# Reshaping an antibody against a Paracoccus Gp49/Gp66 protein

The binder covered a largely helical face of an N4 Gp49/Sf6 Gp66 family protein from Paracoccus, along with a neighbouring strand and loop. Aromatic and aliphatic side chains lay there among several acidic ones.

Target: MTAQTMQNTVTAPAIEANILSQEFINPPSVPHMTLCVLRLRNGFAVIGEAAPADLANFDADYGRQLARADAIRKIWPFEGYLLRETLSQSGAEG

Starting antibody Fv: VH: EVQLQQPGPVLVKPGPSVKISCKASGFTFTDYDMHWVKQSHGKSLEWIGLVNPKSGKTYYNQQFKGKATLTVDTSSSTAYMDLNSLTSEDSAVYYCTRALLEDLGLDVWGTGTTVTVSS VL: QIVLTQSPALMAASPGEKVTITCSVSSSVYSWLIHWYQQKSETSPKPWIYGASDLASGVPVRFSGSGSGTSYSLTISSMEAEDAATYYCQQSLSLPLTFGGGTKLEIK

Predicted structure:
């Protein structure tokens, strides 16, 4: 992490920059459910999921957007914890 | 600052078409889907559709298929909506709006364009 | 499509009163995909509450949101004159995206 990316807040651009890869899965037993696996640059992973309220309205591209959004919102509390830990160790704990 | 700028009010006759622009500034245009919303006088908000600015792929509310055409020009960071075959039922305020990536809420709304269709 | 029904359609409140606006959804929606907007006369809607309960930037803390499944609410703990506006709920789970019919809140 460079000095330009060290912040005292978690931001959406920083979370996006920390995503190394993404994978989408529609399990055969529930094909309208979309799973999204996001791997972060440190190797940590989260899974998001979404299914349509009405199967007739299923759209694969939108399902992937929903699942990805669900995964990202799960990253926020982990990044918040990590930031607090980092600030504590860098001497901000005076 | 993040903005979506639309033209001011337009007065048009029934029959022809109108093209409404939505100029984005203050953010990376290609990172966010652009949505369009209609608000008739005294009525709720109606979703028209969205366009993905990277691929140009569109999704339309069935009620607006054939009525609205959504396009983008990434070189100018501008989204467009073309309304064809205008009737008095198309008289409304039209908004463009940006969807957030993490919850798909509509966080930035354009200034709105009032379209009045009268003979 | 998912229908959102707001209640009441119109209400008035005196300064200091508690206000509750409800949004009933025709099928269950993940709460993080329910959003609220405030619109004042002649202006664009403003994001107000994201994900059922997260206040948008600049929204006074007297506002709160809650709910899950098919039932959501927006609450103002103590009405102020500047809170007079129309409030809309909206769902992002399914295309087409849909909005509630709005609740017009007036100051007495």
């Amino acid at each position: 992490m460079t000095a330009q990316t060290m912040q005292n807040t978690v931001t959406a651009p920083a979370i996006e920059a920390n995503i190394l890869s993404q994978e989408f899965i529609n399990p055969p037993s529930v094909p309208h459910m979309t799973l999204c696996v996001l791997r972060l640059r440190n190797g940590f992973a989260v899974i998001g999921e979404a299914a349509p309220a009405d199967l007739a309205n299923f759209d694969a591209d939108y399902g992937r957007q929903l699942a990805r959004a669900d995964a990202i919102r799960k990253i926020w509390p982990f990044e918040g914890y990590l930031l607090r830990e980092t600030l504590s160790q860098s001497g901000a704990e005076g | 600052e993040v903005q979506l700028q639309q033209p001011g009010p337009v007065l048009v006759k029934p029959g022809p078409s109108v093209k409404i622009s939505c100029k984005a500034s203050g953010f990376t245009f290609t990172d966010y889907d652009m949505h369009w919303v209609k608000q008739s006088h005294g009525k709720s908000l109606e979703w028209i559709g969205l366009v993905n600015p990277k691929s140009g792929k569109t999704y339309y509310n069935q009620q607006f298929k054939g009525k609205a055409t959504l396009t983008v020009d990434t070189s100018s960071s501008t989204a467009y909506m073309d309304l064809n075959s205008l009737t008095s039922e198309d008289s409304a305020v039209y908004y463009c709006t940006r969807a957030l990536l993490e919850d798909l809420g509509l966080d930035v709304w354009g200034t709105g364009t009032t379209v009045t269709v009268s003979s | 499509q998912i229908v959102l029904t707001q209640s009441p359609a119109l209400m008035a409140a005196s300064p200091g009163e508690k206000v509750t606006i409800t949004c009933s959804v025709s099928s269950s929606v993940y709460s993080w995909l329910i959003h609220w907007y405030q619109q004042k006369s002649e202006t664009s809607p403003k994001p107000w509450i994201y994900g059922a309960s997260d206040l948008a930037s600049g929204v006074p803390v007297r506002f709160s949101g809650s709910g899950s499944g098919t039932s959501y609410s927006l609450t103002i703990s103590s009405m102020e004159a500047e809170d007079a506006a129309t409030y809309y709920c909206q769902q992002s789970l399914s295309l087409p995206l849909t909005f509630g019919g709005g609740t017009k809140l007036e100051i007495k």

Every structure and outcome here was computed, and none was measured. Antibody residues are labelled VH or VL and numbered sequentially along each chain. Each step was compared with the template, the best design up to that point.

## Step 1: VL L95F

VL L95, in CDR-L3, packed against target Y62. With phenylalanine, the design ranked far lower and had no reliable pose. The larger, rigid ring may not have fitted beside the tyrosine.

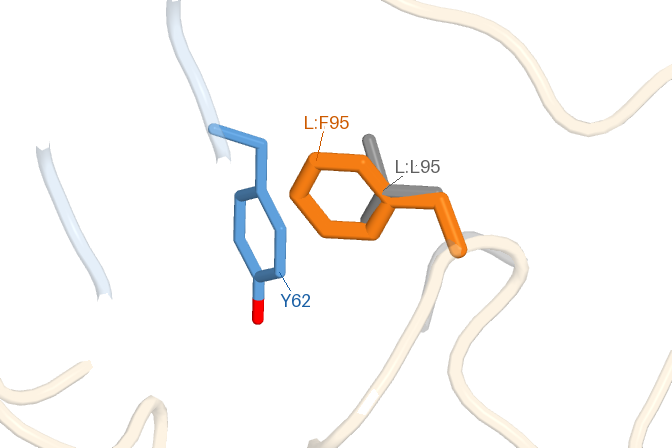
VL L95F overlaid on the template's pose near Y62, with the old side chain gray, the new one orange and target residues blue. Throughout, dashed lines are the polar contacts of just the one model drawn; the text follows the consensus of the predictions, so the two can differ.

## Step 2: VL L97M

Nearby, VL L97 only grazed target Y62. The predicted effect of methionine was neutral. It grazed the same ring, suggesting that either greasy side chain would serve.

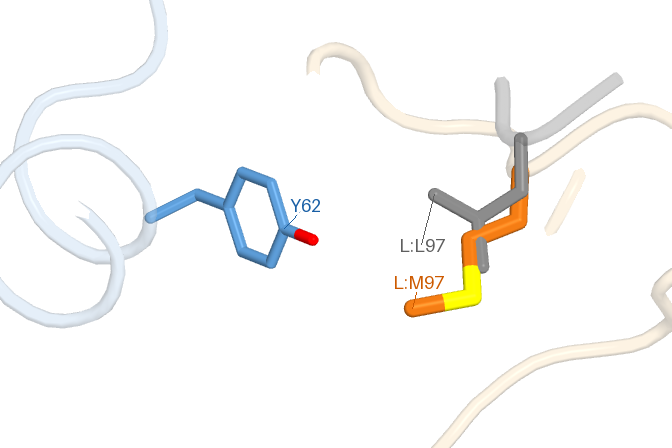
VL L97M beside target Y62.

## Step 3: VL S92A

VL S92 hydrogen-bonded to target Y62 through its backbone. Alanine left the ranking about where it was. The bond survived, as it did not need the serine hydroxyl.

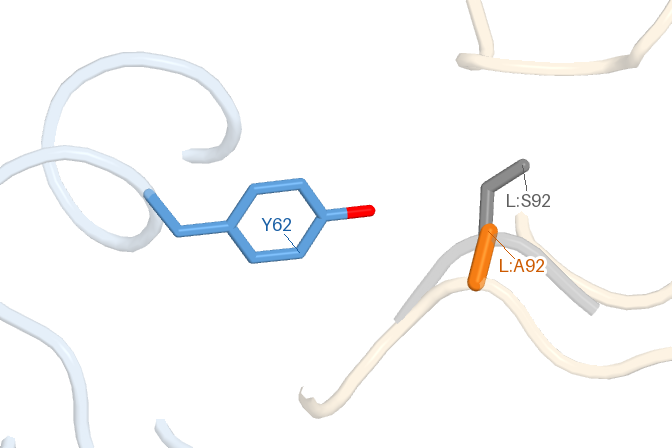
VL S92A and target Y62.

## Step 4: VH L104I / VL S94I

VH L104, in CDR-H3, rested on target Y62 and L66, while VL S94 brushed A53 and Y62. The predicted effect was strongly negative, with no dependable pose. Isoleucine branches close to the backbone and may have crowded either site, but the two swaps could not be separated.

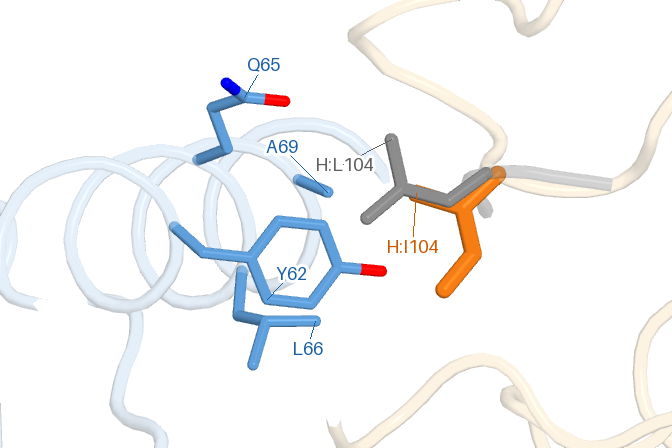
VH L104I overlaid on the template's pose, with target Y62, Q65, L66 and A69.

## Step 5: VL S28G

VL S28, in CDR-L1, made only glancing contact with target A53. The glycine variant ranked lower. That faint contact remained, and VL Y30 lost its packing on target A50, though it had also done so harmlessly in step 2. The contacts gave no clear explanation; glycine may have loosened the loop.

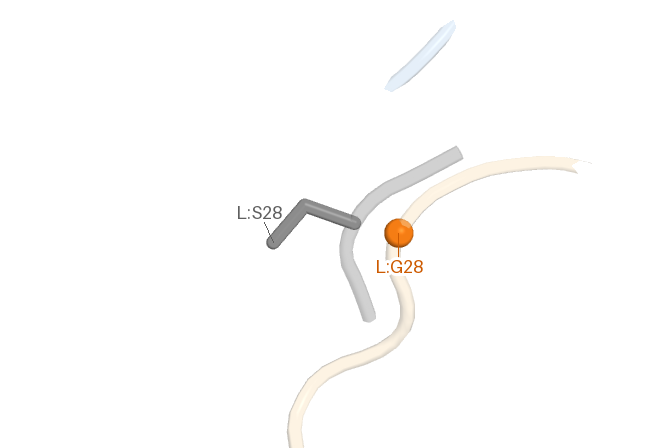
VL S28G, with no target residue close enough to draw.

## Step 6: VL Y30L

VL Y30 packed on target A50 and hydrogen-bonded to E49 and the A51 backbone. Leucine ranked about level with it. The new residue made no lasting target contact, so the tyrosine apparently contributed less than its bonds suggested.

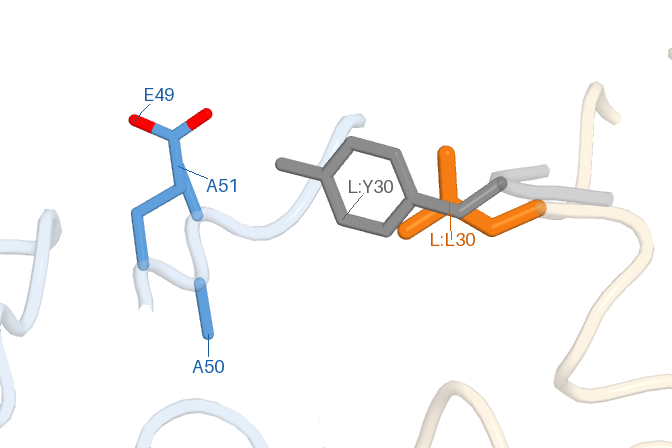
VL Y30L near target E49, A50 and A51.

## Step 7: VH L101D / VL L97A

VH L101, in CDR-H3, leaned on target E16, and VL L97 skimmed Y62. Together the swaps ranked far lower, and the complex could not be placed with confidence. Aspartate beside a glutamate could have been repelled, or alanine could have left a cavity.

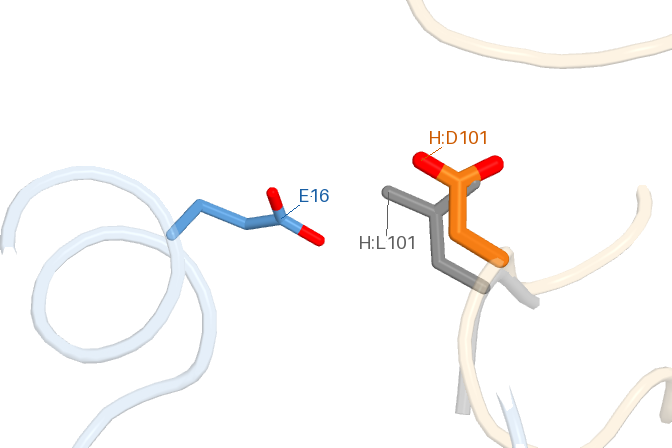
VH L101D overlaid on the template's pose beside target E16.

## Step 8: VL S27W

VL S27 sat at the fringe, just reaching target A53. For tryptophan, the predicted effect was strongly negative. No trustworthy pose emerged, perhaps because so much bulk disturbed CDR-L1 or its approach to the target loop.

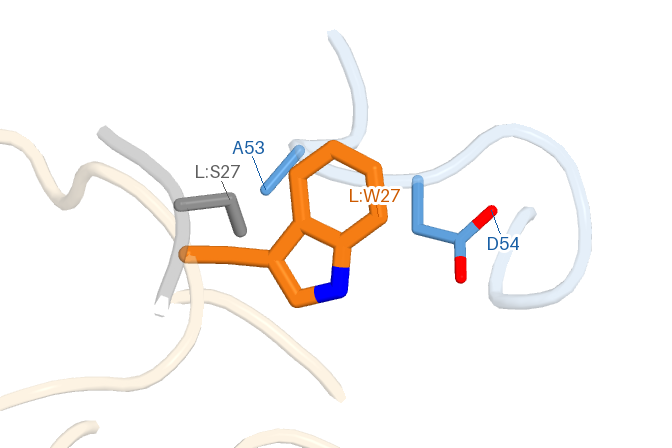
VL S27W near target A53 and D54.

## Step 9: VH Y59R

VH Y59, in CDR-H2, hydrogen-bonded to target D59 and D61 and packed on the former. Arginine ranked higher and joined the template. It formed salt bridges with both aspartates and packed on D61. A positive charge probably suited this acidic patch better than a neutral hydroxyl, even though VH K57 now lay near the like charge of target R64.

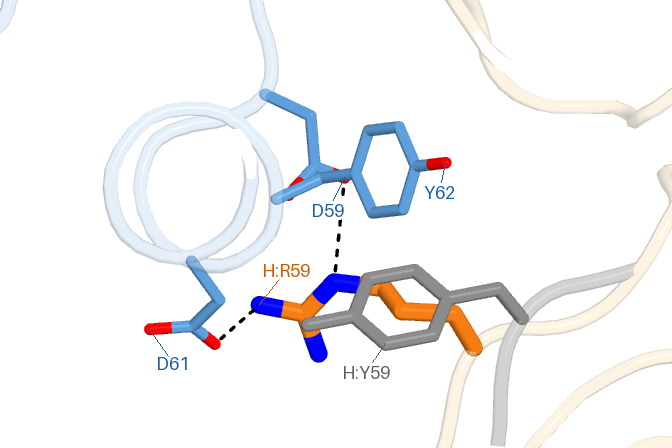
VH Y59R with target D59, D61 and Y62.

## Step 10: VH R59D / VL L93V

VH R59 bridged the two aspartates, while VL L93, in CDR-L3, now lightly touched target Y62 and L66. The predicted effect was negative. Valine kept those light contacts, but the new aspartate gave up both salt bridges and faced target D59. Charge reversal was the likelier cause, although it was not tested alone.

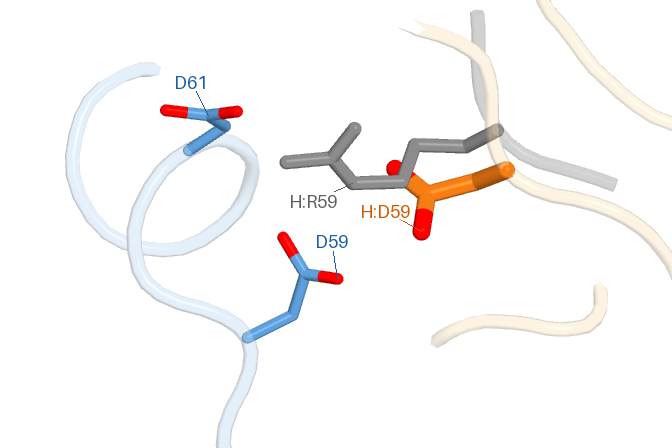
VH R59D facing target D59 and D61.

## Step 11: VH R59W/L104S

Alongside the salt bridges of VH R59, VH L104 packed on target Y62, L66 and A69. Replacing both sent the design far lower in the ranking. Tryptophan packed on and hydrogen-bonded to target D59, and serine hydrogen-bonded to Y62, but the pose shifted and VH L101 left target E16. Hydrogen bonds seemed a poor trade for charge pairing and hydrophobic packing, though each swap's share was unknown.

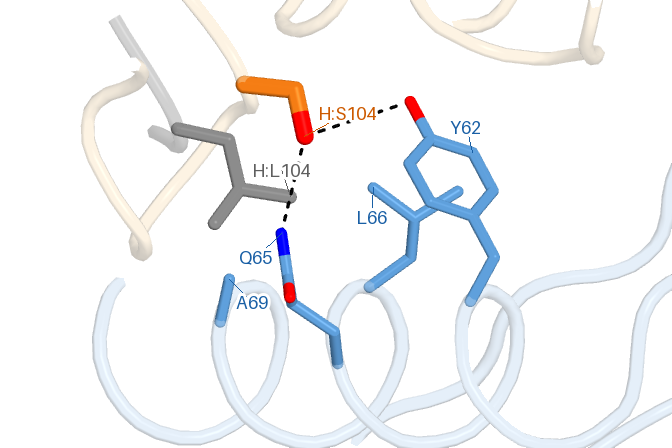
VH L104S among target Y62, Q65, L66 and A69.

## Step 12: VH K57R

VH K57, in CDR-H2, formed a salt bridge with target D61 and lay close to R64. Arginine made little predicted difference. It kept the bridge, packed on D61 and avoided R64, so either positive side chain appeared adequate.

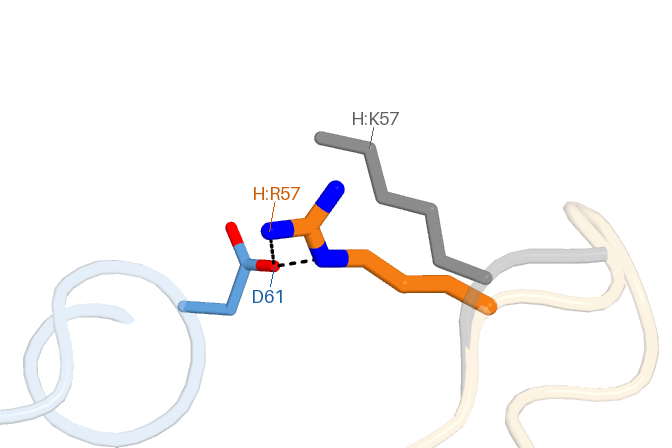
VH K57R beside target D61.

## Step 13: VL L93H

VL L93 still made only faint contact with target Y62 and L66. The predicted effect of histidine was strongly positive, and the swap entered the template.

The ring hydrogen-bonded to the backbone of target A51 and packed on P52 and A53. VL Y30 regained its contacts with A50 and A51, while VH R59 lost its hold on D61. Histidine offered both a flat surface and a polar nitrogen, which likely suited a loop of small side chains and accessible backbone.

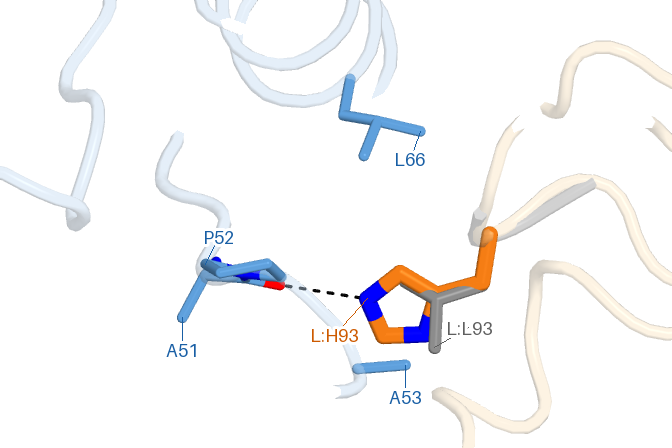
VL L93H with target A51, P52, A53 and L66.

## Step 14: VH L104F

In the updated template, VH L104 packed on target Y62 and A69. Phenylalanine ranked about the same. It lay on Q65, L66 and A69, and VL gained contacts with target A53. However, VH D33, L101 and E102 lost their contacts with target Q65, E16 and I72, respectively, so gains and losses may have cancelled.

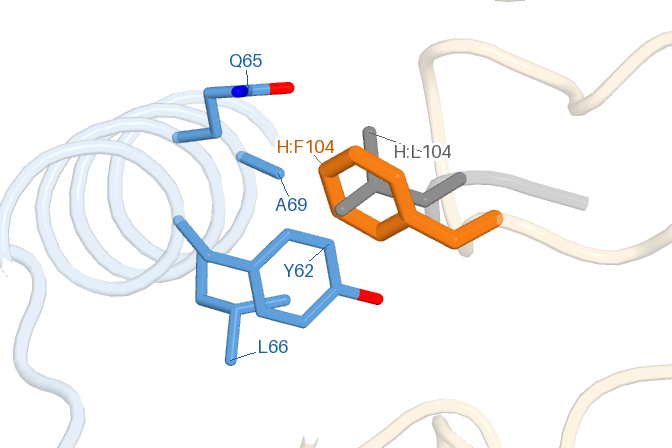
VH L104F among target Y62, Q65, L66 and A69.

## Step 15: VH L101I

VH L101 packed only against target E16. With isoleucine, the predicted effect was negligible, and the template kept leucine. The new side chain also reached A12 and I72, but touching more residues was apparently not enough.

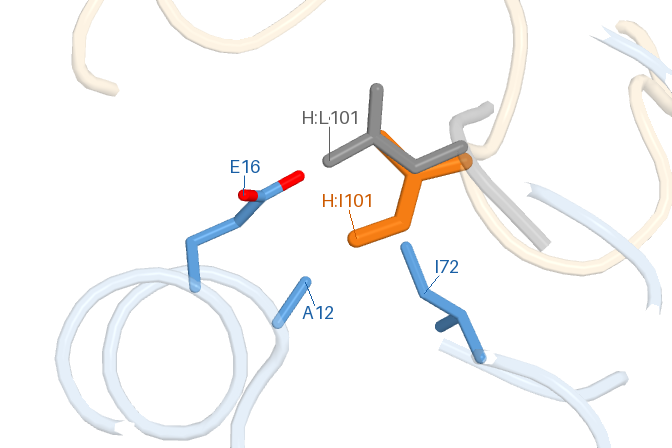
VH L101I with target A12, E16 and I72.

## Step 16: VH D31I/L101I

VH D31, in CDR-H1, had no steady target contact, and VH L101 rested on target E16. This pair ranked higher, and both swaps were carried forward.

VH I31 packed on target A12, P13 and E16, VH Y32 reached A12, and VH I101 repeated its step 15 contacts. Since L101I alone had been neutral, D31I probably supplied the gain, possibly with its partner's help. It removed an acid near target E16 and covered a small nonpolar patch.

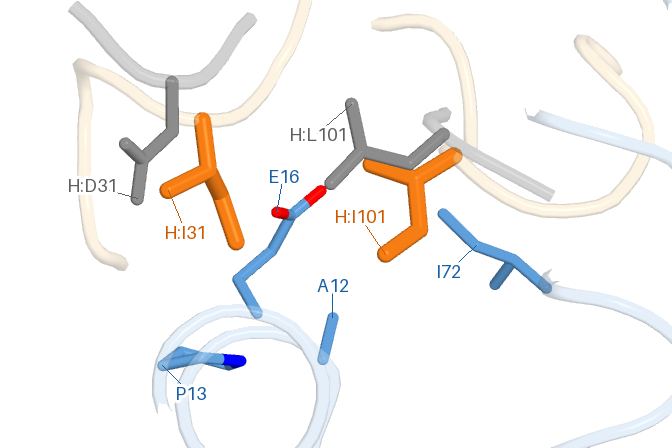
VH D31I/L101I with target A12, P13, E16 and I72.

## Step 17: VL S94Q

VL S94, in CDR-L3, brushed target N57 and Y62. Glutamine ranked neither clearly higher nor lower, so serine stayed. The longer side chain hydrogen-bonded to the backbone of target D54 and packed on N57, gains perhaps offset by the cost of shedding water.

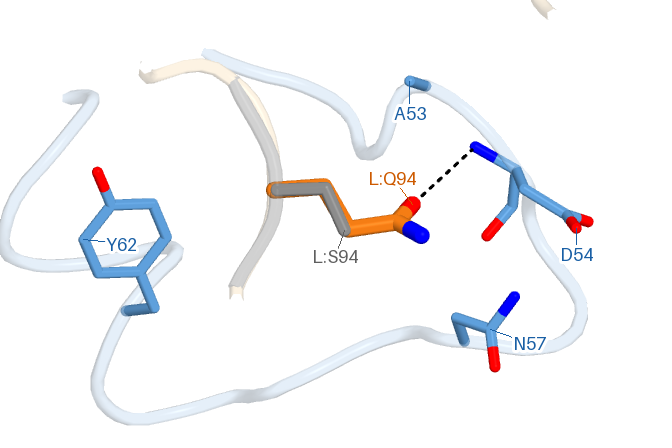
VL S94Q near target A53, D54, N57 and Y62.

## What the target wanted

The best design came from step 16 and carried VH D31I/Y59R/L101I and VL L93H. It ranked far higher than the start, with a confidently predicted interface.

Best design: VH: EVQLQQPGPVLVKPGPSVKISCKASGFTFTIYDMHWVKQSHGKSLEWIGLVNPKSGKTRYNQQFKGKATLTVDTSSSTAYMDLNSLTSEDSAVYYCTRALIEDLGLDVWGTGTTVTVSS VL: QIVLTQSPALMAASPGEKVTITCSVSSSVYSWLIHWYQQKSETSPKPWIYGASDLASGVPVRFSGSGSGTSYSLTISSMEAEDAATYYCQQSHSLPLTFGGGTKLEIK

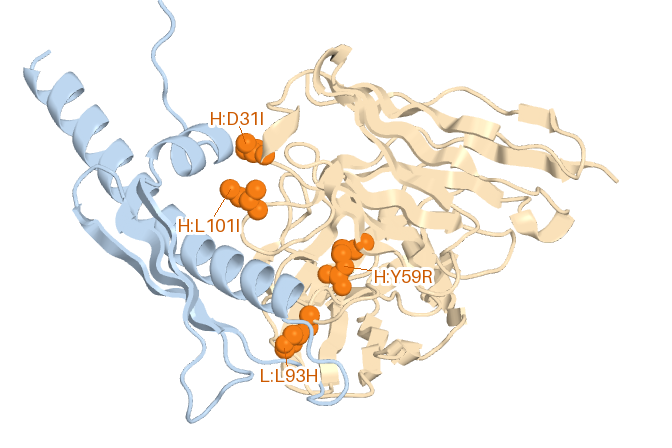
The whole complex, with the target pale blue, the binder pale orange and side chains that differ from the start as orange spheres.

The predictions favored positive charges at VH 57 and 59, facing target D61 and D59. They favored histidine at VL 93, pairing with the target A51 backbone, and hydrophobic side chains at VH 31 and 101, around target A12, P13 and E16.

Along the central helix, they supported leucine at VL 95 against target Y62, and leucine or phenylalanine at VH 104. VL 92 bonded through its backbone and accepted serine or alanine. VH D33 and E102 and VL W32 and L33 also contacted this helix, but were never varied.

The predictions argued against a ring at VL 95, tryptophan at VL 27 and glycine at VL 28. On the weaker evidence of paired swaps, they also discouraged acids at VH 59 or 101, serine at VH 104, and isoleucine at VH 104 and VL 94 together.